# Mutations in a nanobody designed against an FCP1 homology domain-containing protein

The target was an FCP1 homology domain-containing protein from a viral metagenome.

Target sequence: MEAIVRSKHTGMTIYVDVDRTLCTFKHVNGRKTAIPNRDVIARVNKLYDDGNTIVIYTARGRTNGKGYKELTERQLEEWGVLYHSIDYDKPLWDLLIDDKVINVYHWMQGMELPDVNMETPNASQEL

Starting nanobody, numbered sequentially: QVQLVESGGGLVQAGGSLRLSCTASGYTGSFVRMAWYRQAPGKERELVAAISIGGNTYYADSVKGRFTISRDNTKNTVSLQMDSLKPEDTAVYYCNAIRLNRALSRQEQFWGQGTQVTVSS

Computed backbone of the complex, before any changes:
């Protein structure tokens, strides 16, 4: 019997935000300019290459004016972001409390991704 | 219909070099990314090197400094120069390309049939 060592993060569906996640913003010549976050992009692309489904998940369909799809797809292409699809209808919230989430800045600082393949809690109470 | 065709594989002694090439046909636009993967017997397929449409490159740690990826966007060709080859580089090498399907807002992958690289000690 051969034991196969596999990545903990494969076969998942992963939603990734754009603004302040795949990019940051700086003012350049008086204009707010999106600057790609190369570290986060590389990490997302590794998850893609490891066999995960990547869905870009952005509120730009709610916050941006006409042409937001073309802008977003051009930016993601220029930045080299890999994804399977884009969901433009992310709800607007101030804070999300959830067990299947990581703050991108903590991830950049070395926090591991959550283990979403946990066994069912309290399985001894099920029949 | 997009087809990727690899060439340049073969048998080489350790310390030698090979150059892999892959050309896409059936598509006249540009690919977002072109890449080389490899798969050795009994192992999972792994990304070896990639190059974006903008020229940004990625290399697996095991090949950094020895392999060089390049692309010719006018011919939709990606190449992998493999120098200082080691027996552990023995694998089937696969060409991969990704294009944006703008109508669906999706990226689509295409794969070649693979080319064997064998490095003897």
């Amino acid at each position: 019997m051969e034991a196969i060592v596999r990545s903990k993060h494969t076969g998942m569906t992963i939603y990734v935000d754009v603004d302040r996640t795949l990019c940051t913003f700086k003012h350049v010549n008086g204009r707010k300019t999106a600057i790609p976050n190369r570290d986060v992009i590389a990490r997302v692309n590794k998850l893609y290459d490891d066999g995960n489904t990547i869905v870009i998940y952005t509120a730009r369909g709610r916050t941006n004016g006409k042409g937001y799809k073309e802008l977003t797809e051009r930016q993601l292409e220029e930045w080299g972001v890999l994804y399977h699809s884009i969901d433009y209808d992310k709800p607007l919230w101030d804070l999300l409390i959830d067990d299947k989430v990581i703050n991108v800045y903590h991830w950049m600082q070395g926090m591991e991704l959550p283990d979403v393949n946990m066994e069912t809690p309290n399985a001894s109470q099920e029949l | 219909q997009v087809q990727l065709v690899e060439s340049g594989g073969g048998l080489v002694q350790a310390g030698g070099s090979l150059r892999l090439s892959c050309t896409a046909s059936g598509y006249t636009g540009s690919f977002v990314r072109m890449a080389w993967y490899r798969q050795a017997p009994g192992k999972e397929r792994e990304l070896v090197a990639a190059i974006s449409i903008g020229g940004n490159t990625y290399y697996a740690d095991s090949v950094k400094g020895r392999f060089t990826i390049s692309r010719d966007n006018t011919k939709n060709t990606v190449s992998l120069q493999m120098d200082s080859l080691k027996p552990e580089d023995t694998a089937v090498y696969y060409c991969n390309a990704i294009r944006l399907n703008r109508a669906l807002s999706r990226q689509e992958q295409f794969w070649g049939q693979g080319t064997q690289v064998t490095v003897s000690s």

All structures and binding effects described here were predicted by computation, not measured.

(1) Against the running best, initially the starting design, S105H likely lost on binding. Ser105 in CDR3 had hydrogen-bonded to Glu73 on a target helix, whereas the histidine mutant could not be placed reliably on the target. The ring may have been too bulky for the site.

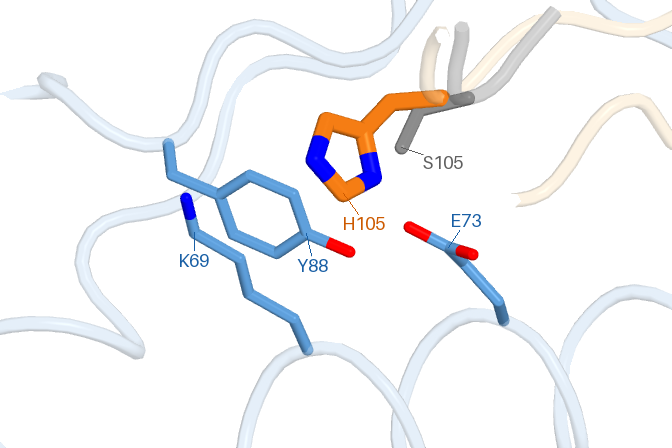
S105H near target Lys69, Glu73 and Tyr88, with the old side chain gray, the new one orange and target residues blue. These views use one predicted model apiece and draw its polar contacts as dashes; the text goes by what most predictions agree on, which may be fewer bonds.

(2) With S105L and Q109Y together in CDR3, the running best was predicted to remain the better binder. Ser105 had hydrogen-bonded to target Glu73, and Gln109 had both touched and hydrogen-bonded to target Tyr48. Leucine cannot form a side-chain hydrogen bond, but the mutant's binding mode was uncertain and neither mutation could be blamed individually.

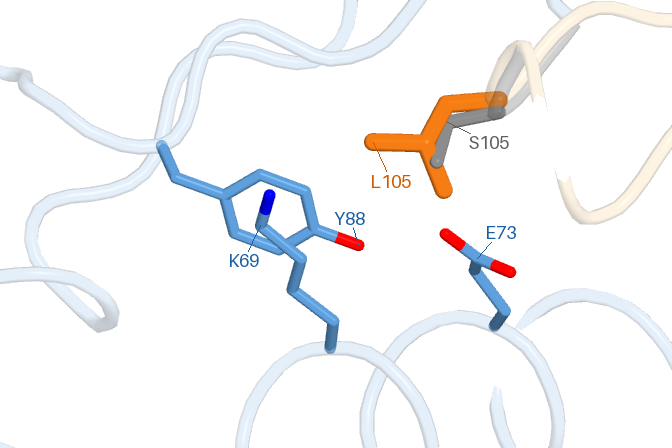
S105L, overlaid on the earlier pose, near target Lys69, Glu73 and Tyr88.

(3) Predicted binding strength for R33H was lower than for the running best. Arg33 in CDR1 had formed a salt bridge with target Asp49 and rested against target Leu82. Histidine, shorter and mostly uncharged, gave no dependable pose, perhaps because it could fill neither role.

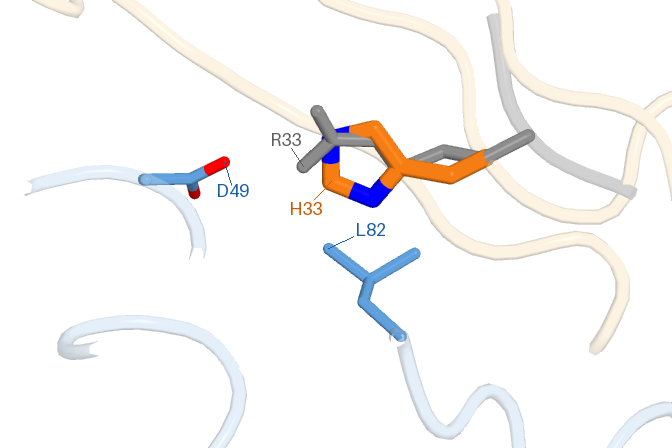
R33H near target Asp49 and Leu82.

(4) The complex bearing Q107W was likely looser than with the running best. Gln107 in CDR3 had hydrogen-bonded to the backbone of target loop residues Val81 and Tyr83 while lying against Tyr83. The mutant's placement was unresolved. An amide can both donate and accept hydrogen bonds, a pairing that the large indole probably could not reproduce.

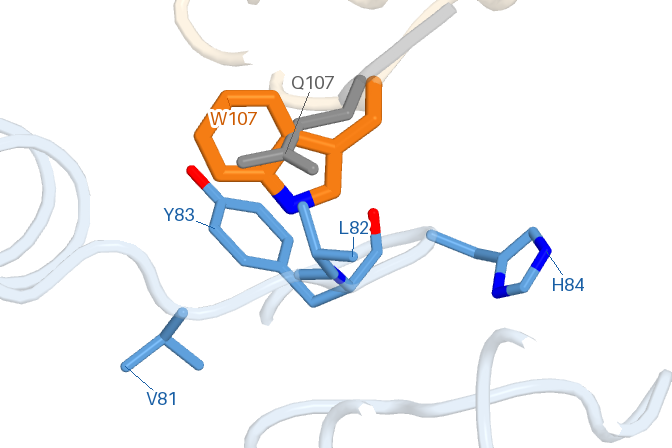
Q107W, overlaid on the earlier pose, near target Val81, Leu82, Tyr83 and His84.

(5) Against the running best, R33S was predicted to lose on binding. Serine offered neither the charge that Arg33 had presented to target Asp49 nor its long flank beside target Leu82, and no trustworthy complex emerged. As with histidine, lost reach was a plausible cause.

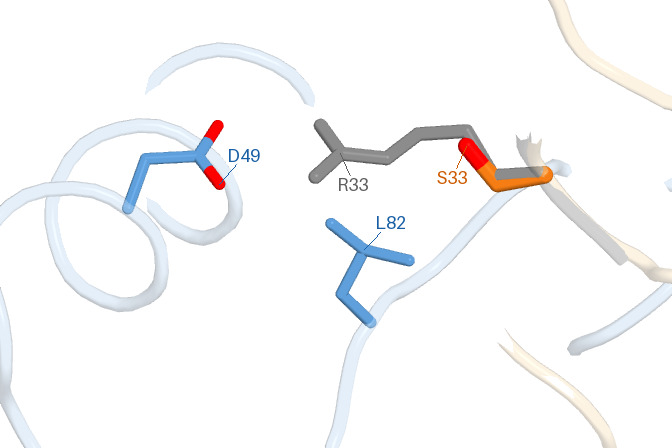
R33S, overlaid on the earlier pose, near target Asp49 and Leu82.

(6) With I53K and R106Q together, the running best was predicted to be outperformed. In CDR2, Ile53 had only grazed target Glu77, whereas Lys53 formed a salt bridge with it. In CDR3, Gln106 lay against target Ser85 as arginine had. The new charge pair was an attractive explanation, although neither mutation was tested alone. Both were carried forward.

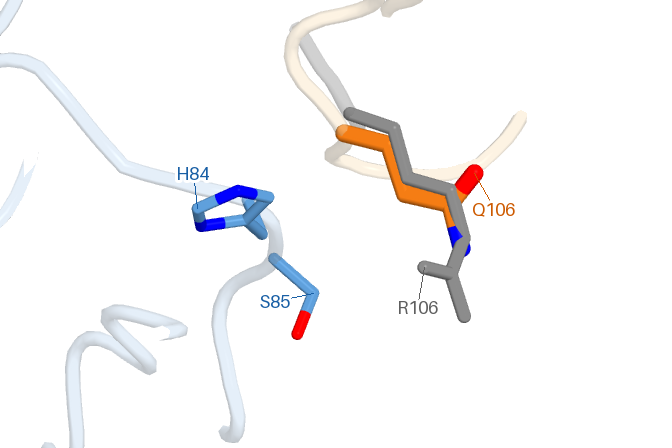
R106Q near target His84 and Ser85.

(7) Computed binding strength for L100K fell below that of the running best. Leu100 in CDR3 had made marginal contact with target Glu73, Glu77 and Tyr83. Lys100 gained a salt bridge to Glu77, but binder Arg102 lost its bridge to Glu73. With binder Lys53 and Arg102 already engaging Glu77, another positive charge may have crowded the site.

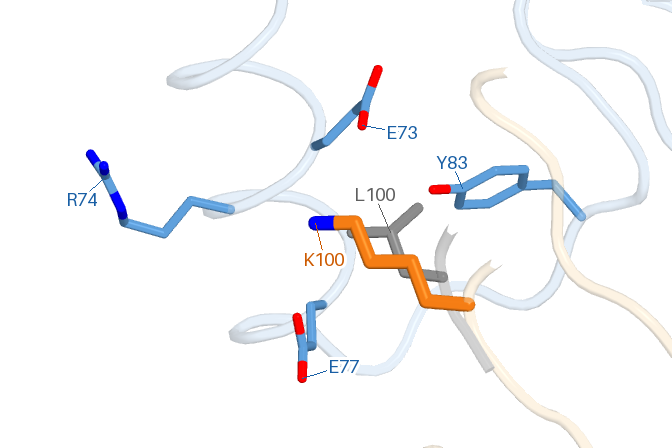
L100K near target Glu73, Arg74, Glu77 and Tyr83.

(8) The complex bearing S105T was likely far looser than with the running best. Ser105 had hydrogen-bonded to target Glu73 and made a backbone-to-backbone hydrogen bond with Ile86 on a target strand. Threonine retained a hydroxyl, yet yielded no reliable pose. Together with the earlier mutants, this suggested little room for anything larger than serine.

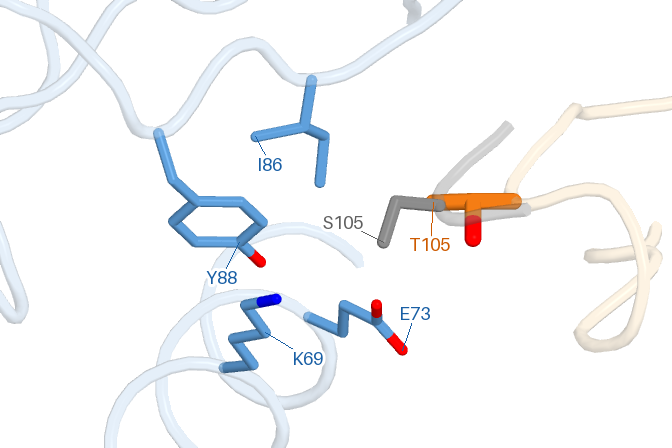
S105T near target Lys69, Glu73, Ile86 and Tyr88.

(9) Against the running best, R102L likely won on binding. Arg102 in CDR3 had formed salt bridges with target Glu73 and Glu77. Leu102 instead lay against target Glu70 and Glu73, and binder Leu100 settled onto Glu77. Closer packing along the helix may have outweighed the lost charge pairs in this pose. The mutation was retained.

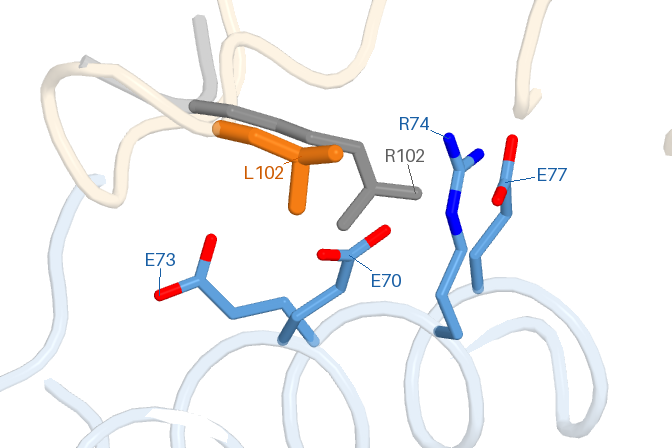
R102L near target Glu70, Glu73, Arg74 and Glu77.

(10) N56Y was predicted to outperform the running best. Asn56 in CDR2 had made no lasting contact, whereas Tyr56 nestled against target Pro36, Arg38, Glu78 and Trp79, a patch plausibly suited to a broad aromatic ring. The pose shifted. Binder Ser52 gained a hydrogen bond to the Glu78 backbone and contact with Trp79, and framework Tyr37 packed against target Asp49. Binder Arg33 lost its salt bridge to Asp49, while binder Leu47 and Ile98 left target Asp49 and Tyr48, respectively. N56Y was carried forward.

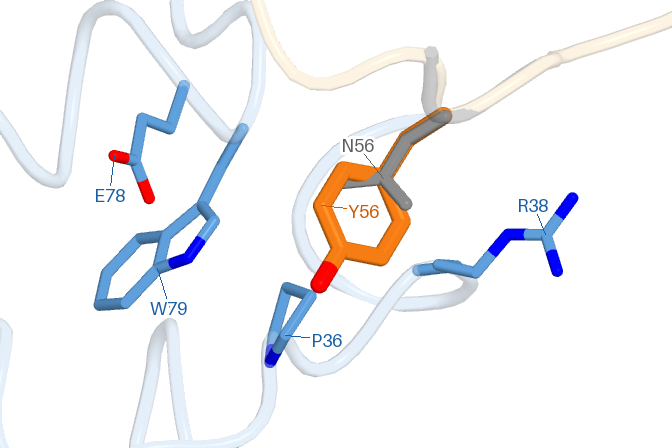
N56Y near target Pro36, Arg38, Glu78 and Trp79, with the old binder overlaid on the new pose.

(11) Predicted binding strength for G54Y was far lower than for the running best. Gly54 in CDR2 had formed a backbone-to-backbone hydrogen bond with target Glu78, which Tyr54 merely leaned against. The pose shifted, restoring the contacts that N56Y had displaced and removing those it had brought to binder Ser52 and Tyr37. A large side chain probably prevented the loop's close approach.

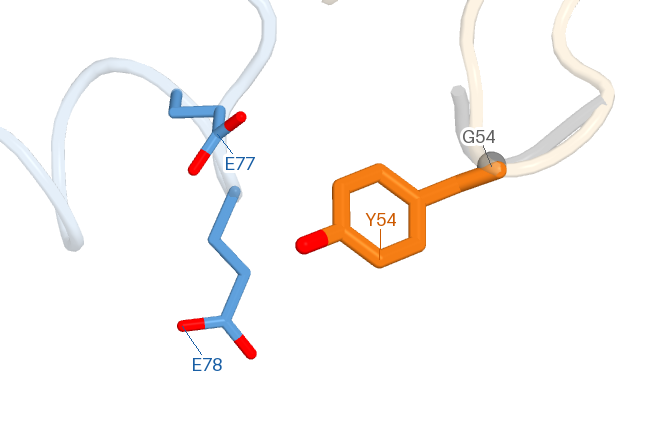
G54Y near target Glu77 and Glu78, with the old binder overlaid on the new pose.

(12) The complex bearing R33G was likely much looser than with the running best, and its arrangement could not be established. Arg33 had by then lost its salt bridge but still lay against target Leu82. Its value therefore seemed to extend beyond charge, although glycine may also have made the loop too flexible.

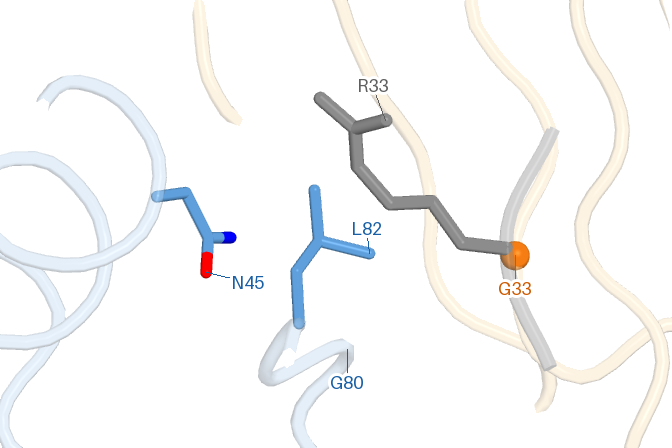
R33G, overlaid on the earlier pose, near target Asn45, Gly80 and Leu82.

(13) Against the running best, the reversion L102R likely came out ahead on binding. In the shifted pose, Leu102 no longer held a consistent contact. Arginine formed a salt bridge with target Glu77, and binder Ser105 regained its hydrogen bond to target Glu73. The preferred residue at 102 thus appeared to depend on the pose. Arg102 was kept.

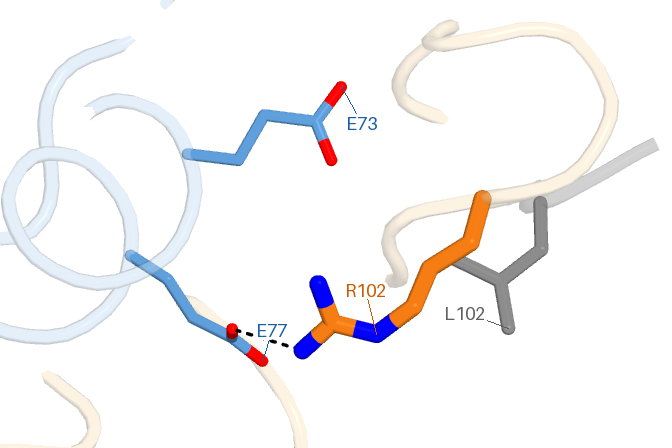
L102R near target Glu73 and Glu77.

(14) With L100P, the running best was expected to be surpassed as a binder. Leu100 had only brushed target Glu73, Glu77 and Tyr83, whereas proline sat against Glu77. Binder Val32 gained contact with target Gly80 and binder Ser105 with target Ile86, although binder Gln109 lost its hydrogen bond to target Tyr48. Proline may have stiffened CDR3 favorably without adding charge as lysine had. It was carried forward.

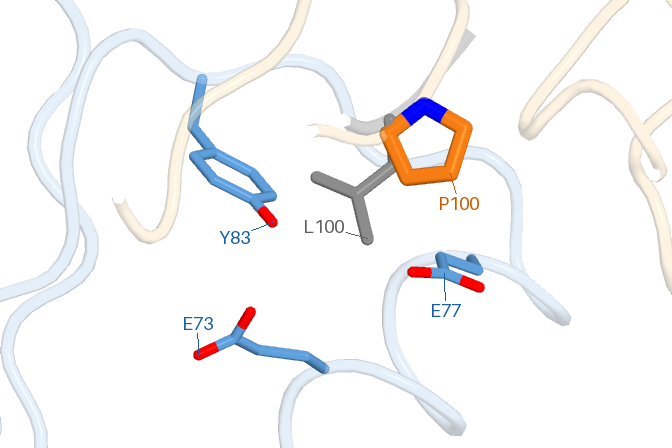
L100P near target Glu73, Glu77 and Tyr83.

(15) Computed binding strength for G54Y, now in the Pro100 background, was lower than for the running best. The backbone hydrogen bond to target Glu78 again gave way to simple contact, and the pose shifted. Binder Arg33, Leu47 and Ile98 recovered their early contacts, but binder Ser52 lost its bond to Glu78, and binder Val32 and Tyr37 lost packing. This again suggested that the loop needed glycine's small size.

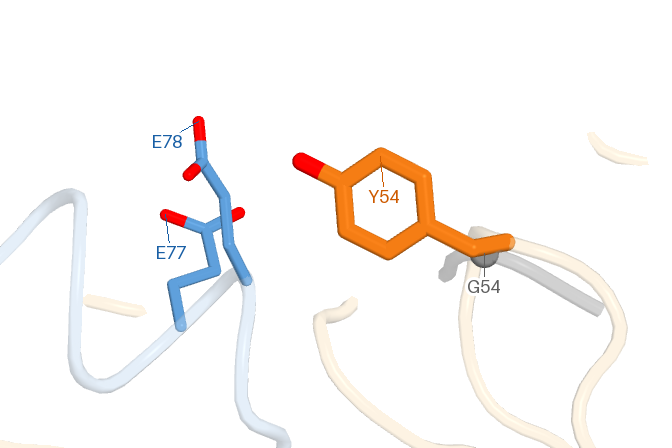
G54Y near target Glu77 and Glu78, with the old binder overlaid on the new pose.

(16) The complex bearing T57I was likely about as tight as with the running best. Thr57 in CDR2 had hydrogen-bonded to target Arg38 through both backbone and side chain. Isoleucine kept only the backbone bond, suggesting that the hydroxyl contributed little. Thr57 remained.

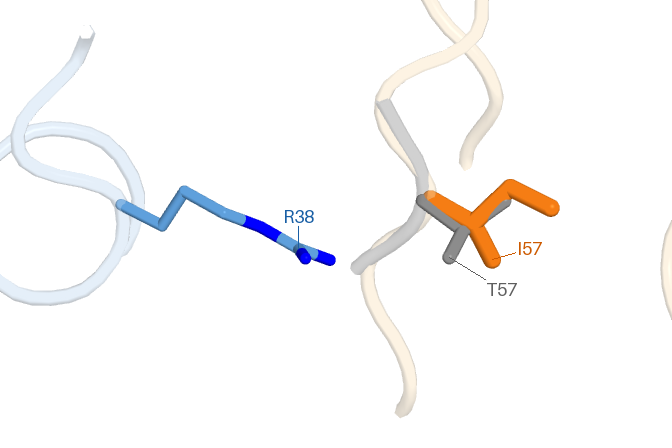
T57I near target Arg38.

The best design overall was mutant 14, which differed from the start by I53K, N56Y, L100P and R106Q. It was predicted to bind far better than the starting design, with a confidently modelled interface.

Final sequence: QVQLVESGGGLVQAGGSLRLSCTASGYTGSFVRMAWYRQAPGKERELVAAISKGGYTYYADSVKGRFTISRDNTKNTVSLQMDSLKPEDTAVYYCNAIRPNRALSQQEQFWGQGTQVTVSS

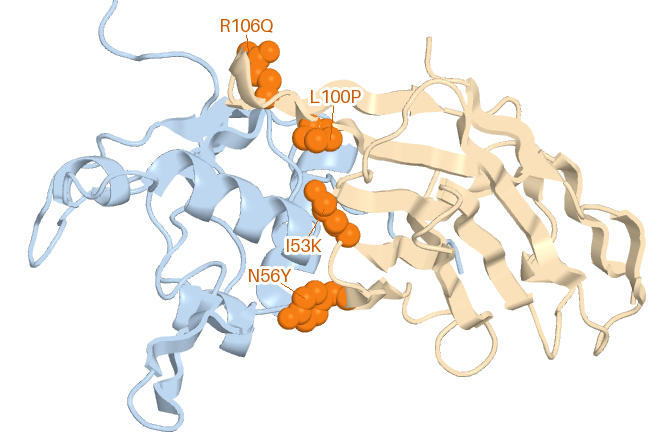
The final complex, with the target pale blue, the binder pale orange and side chains that differ from the start as orange spheres.

The predictions favored a binder that engaged the target's acidic helix and the surfaces flanking it. In the final pose, long positive side chains at binder positions 53 and 102 paired with target Glu77, and compact, uncharged Pro100 packed against it. An aromatic ring at binder position 56 covered the patch around target Trp79. Glycine at 54 and serine at 105 were favored for close hydrogen bonding to target Glu78 and Glu73, respectively. The target loop from Val81 to Tyr83 suited the amide of binder Gln107 and the long side chain of binder Arg33, while position 57 tolerated a nonpolar residue.

The predictions argued against enlarging binder positions 54, 105 or 107, shortening 33, or adding positive charge at 100. Additional salt bridges did not reliably improve predicted binding, and the value of a side chain could change once the pose moved.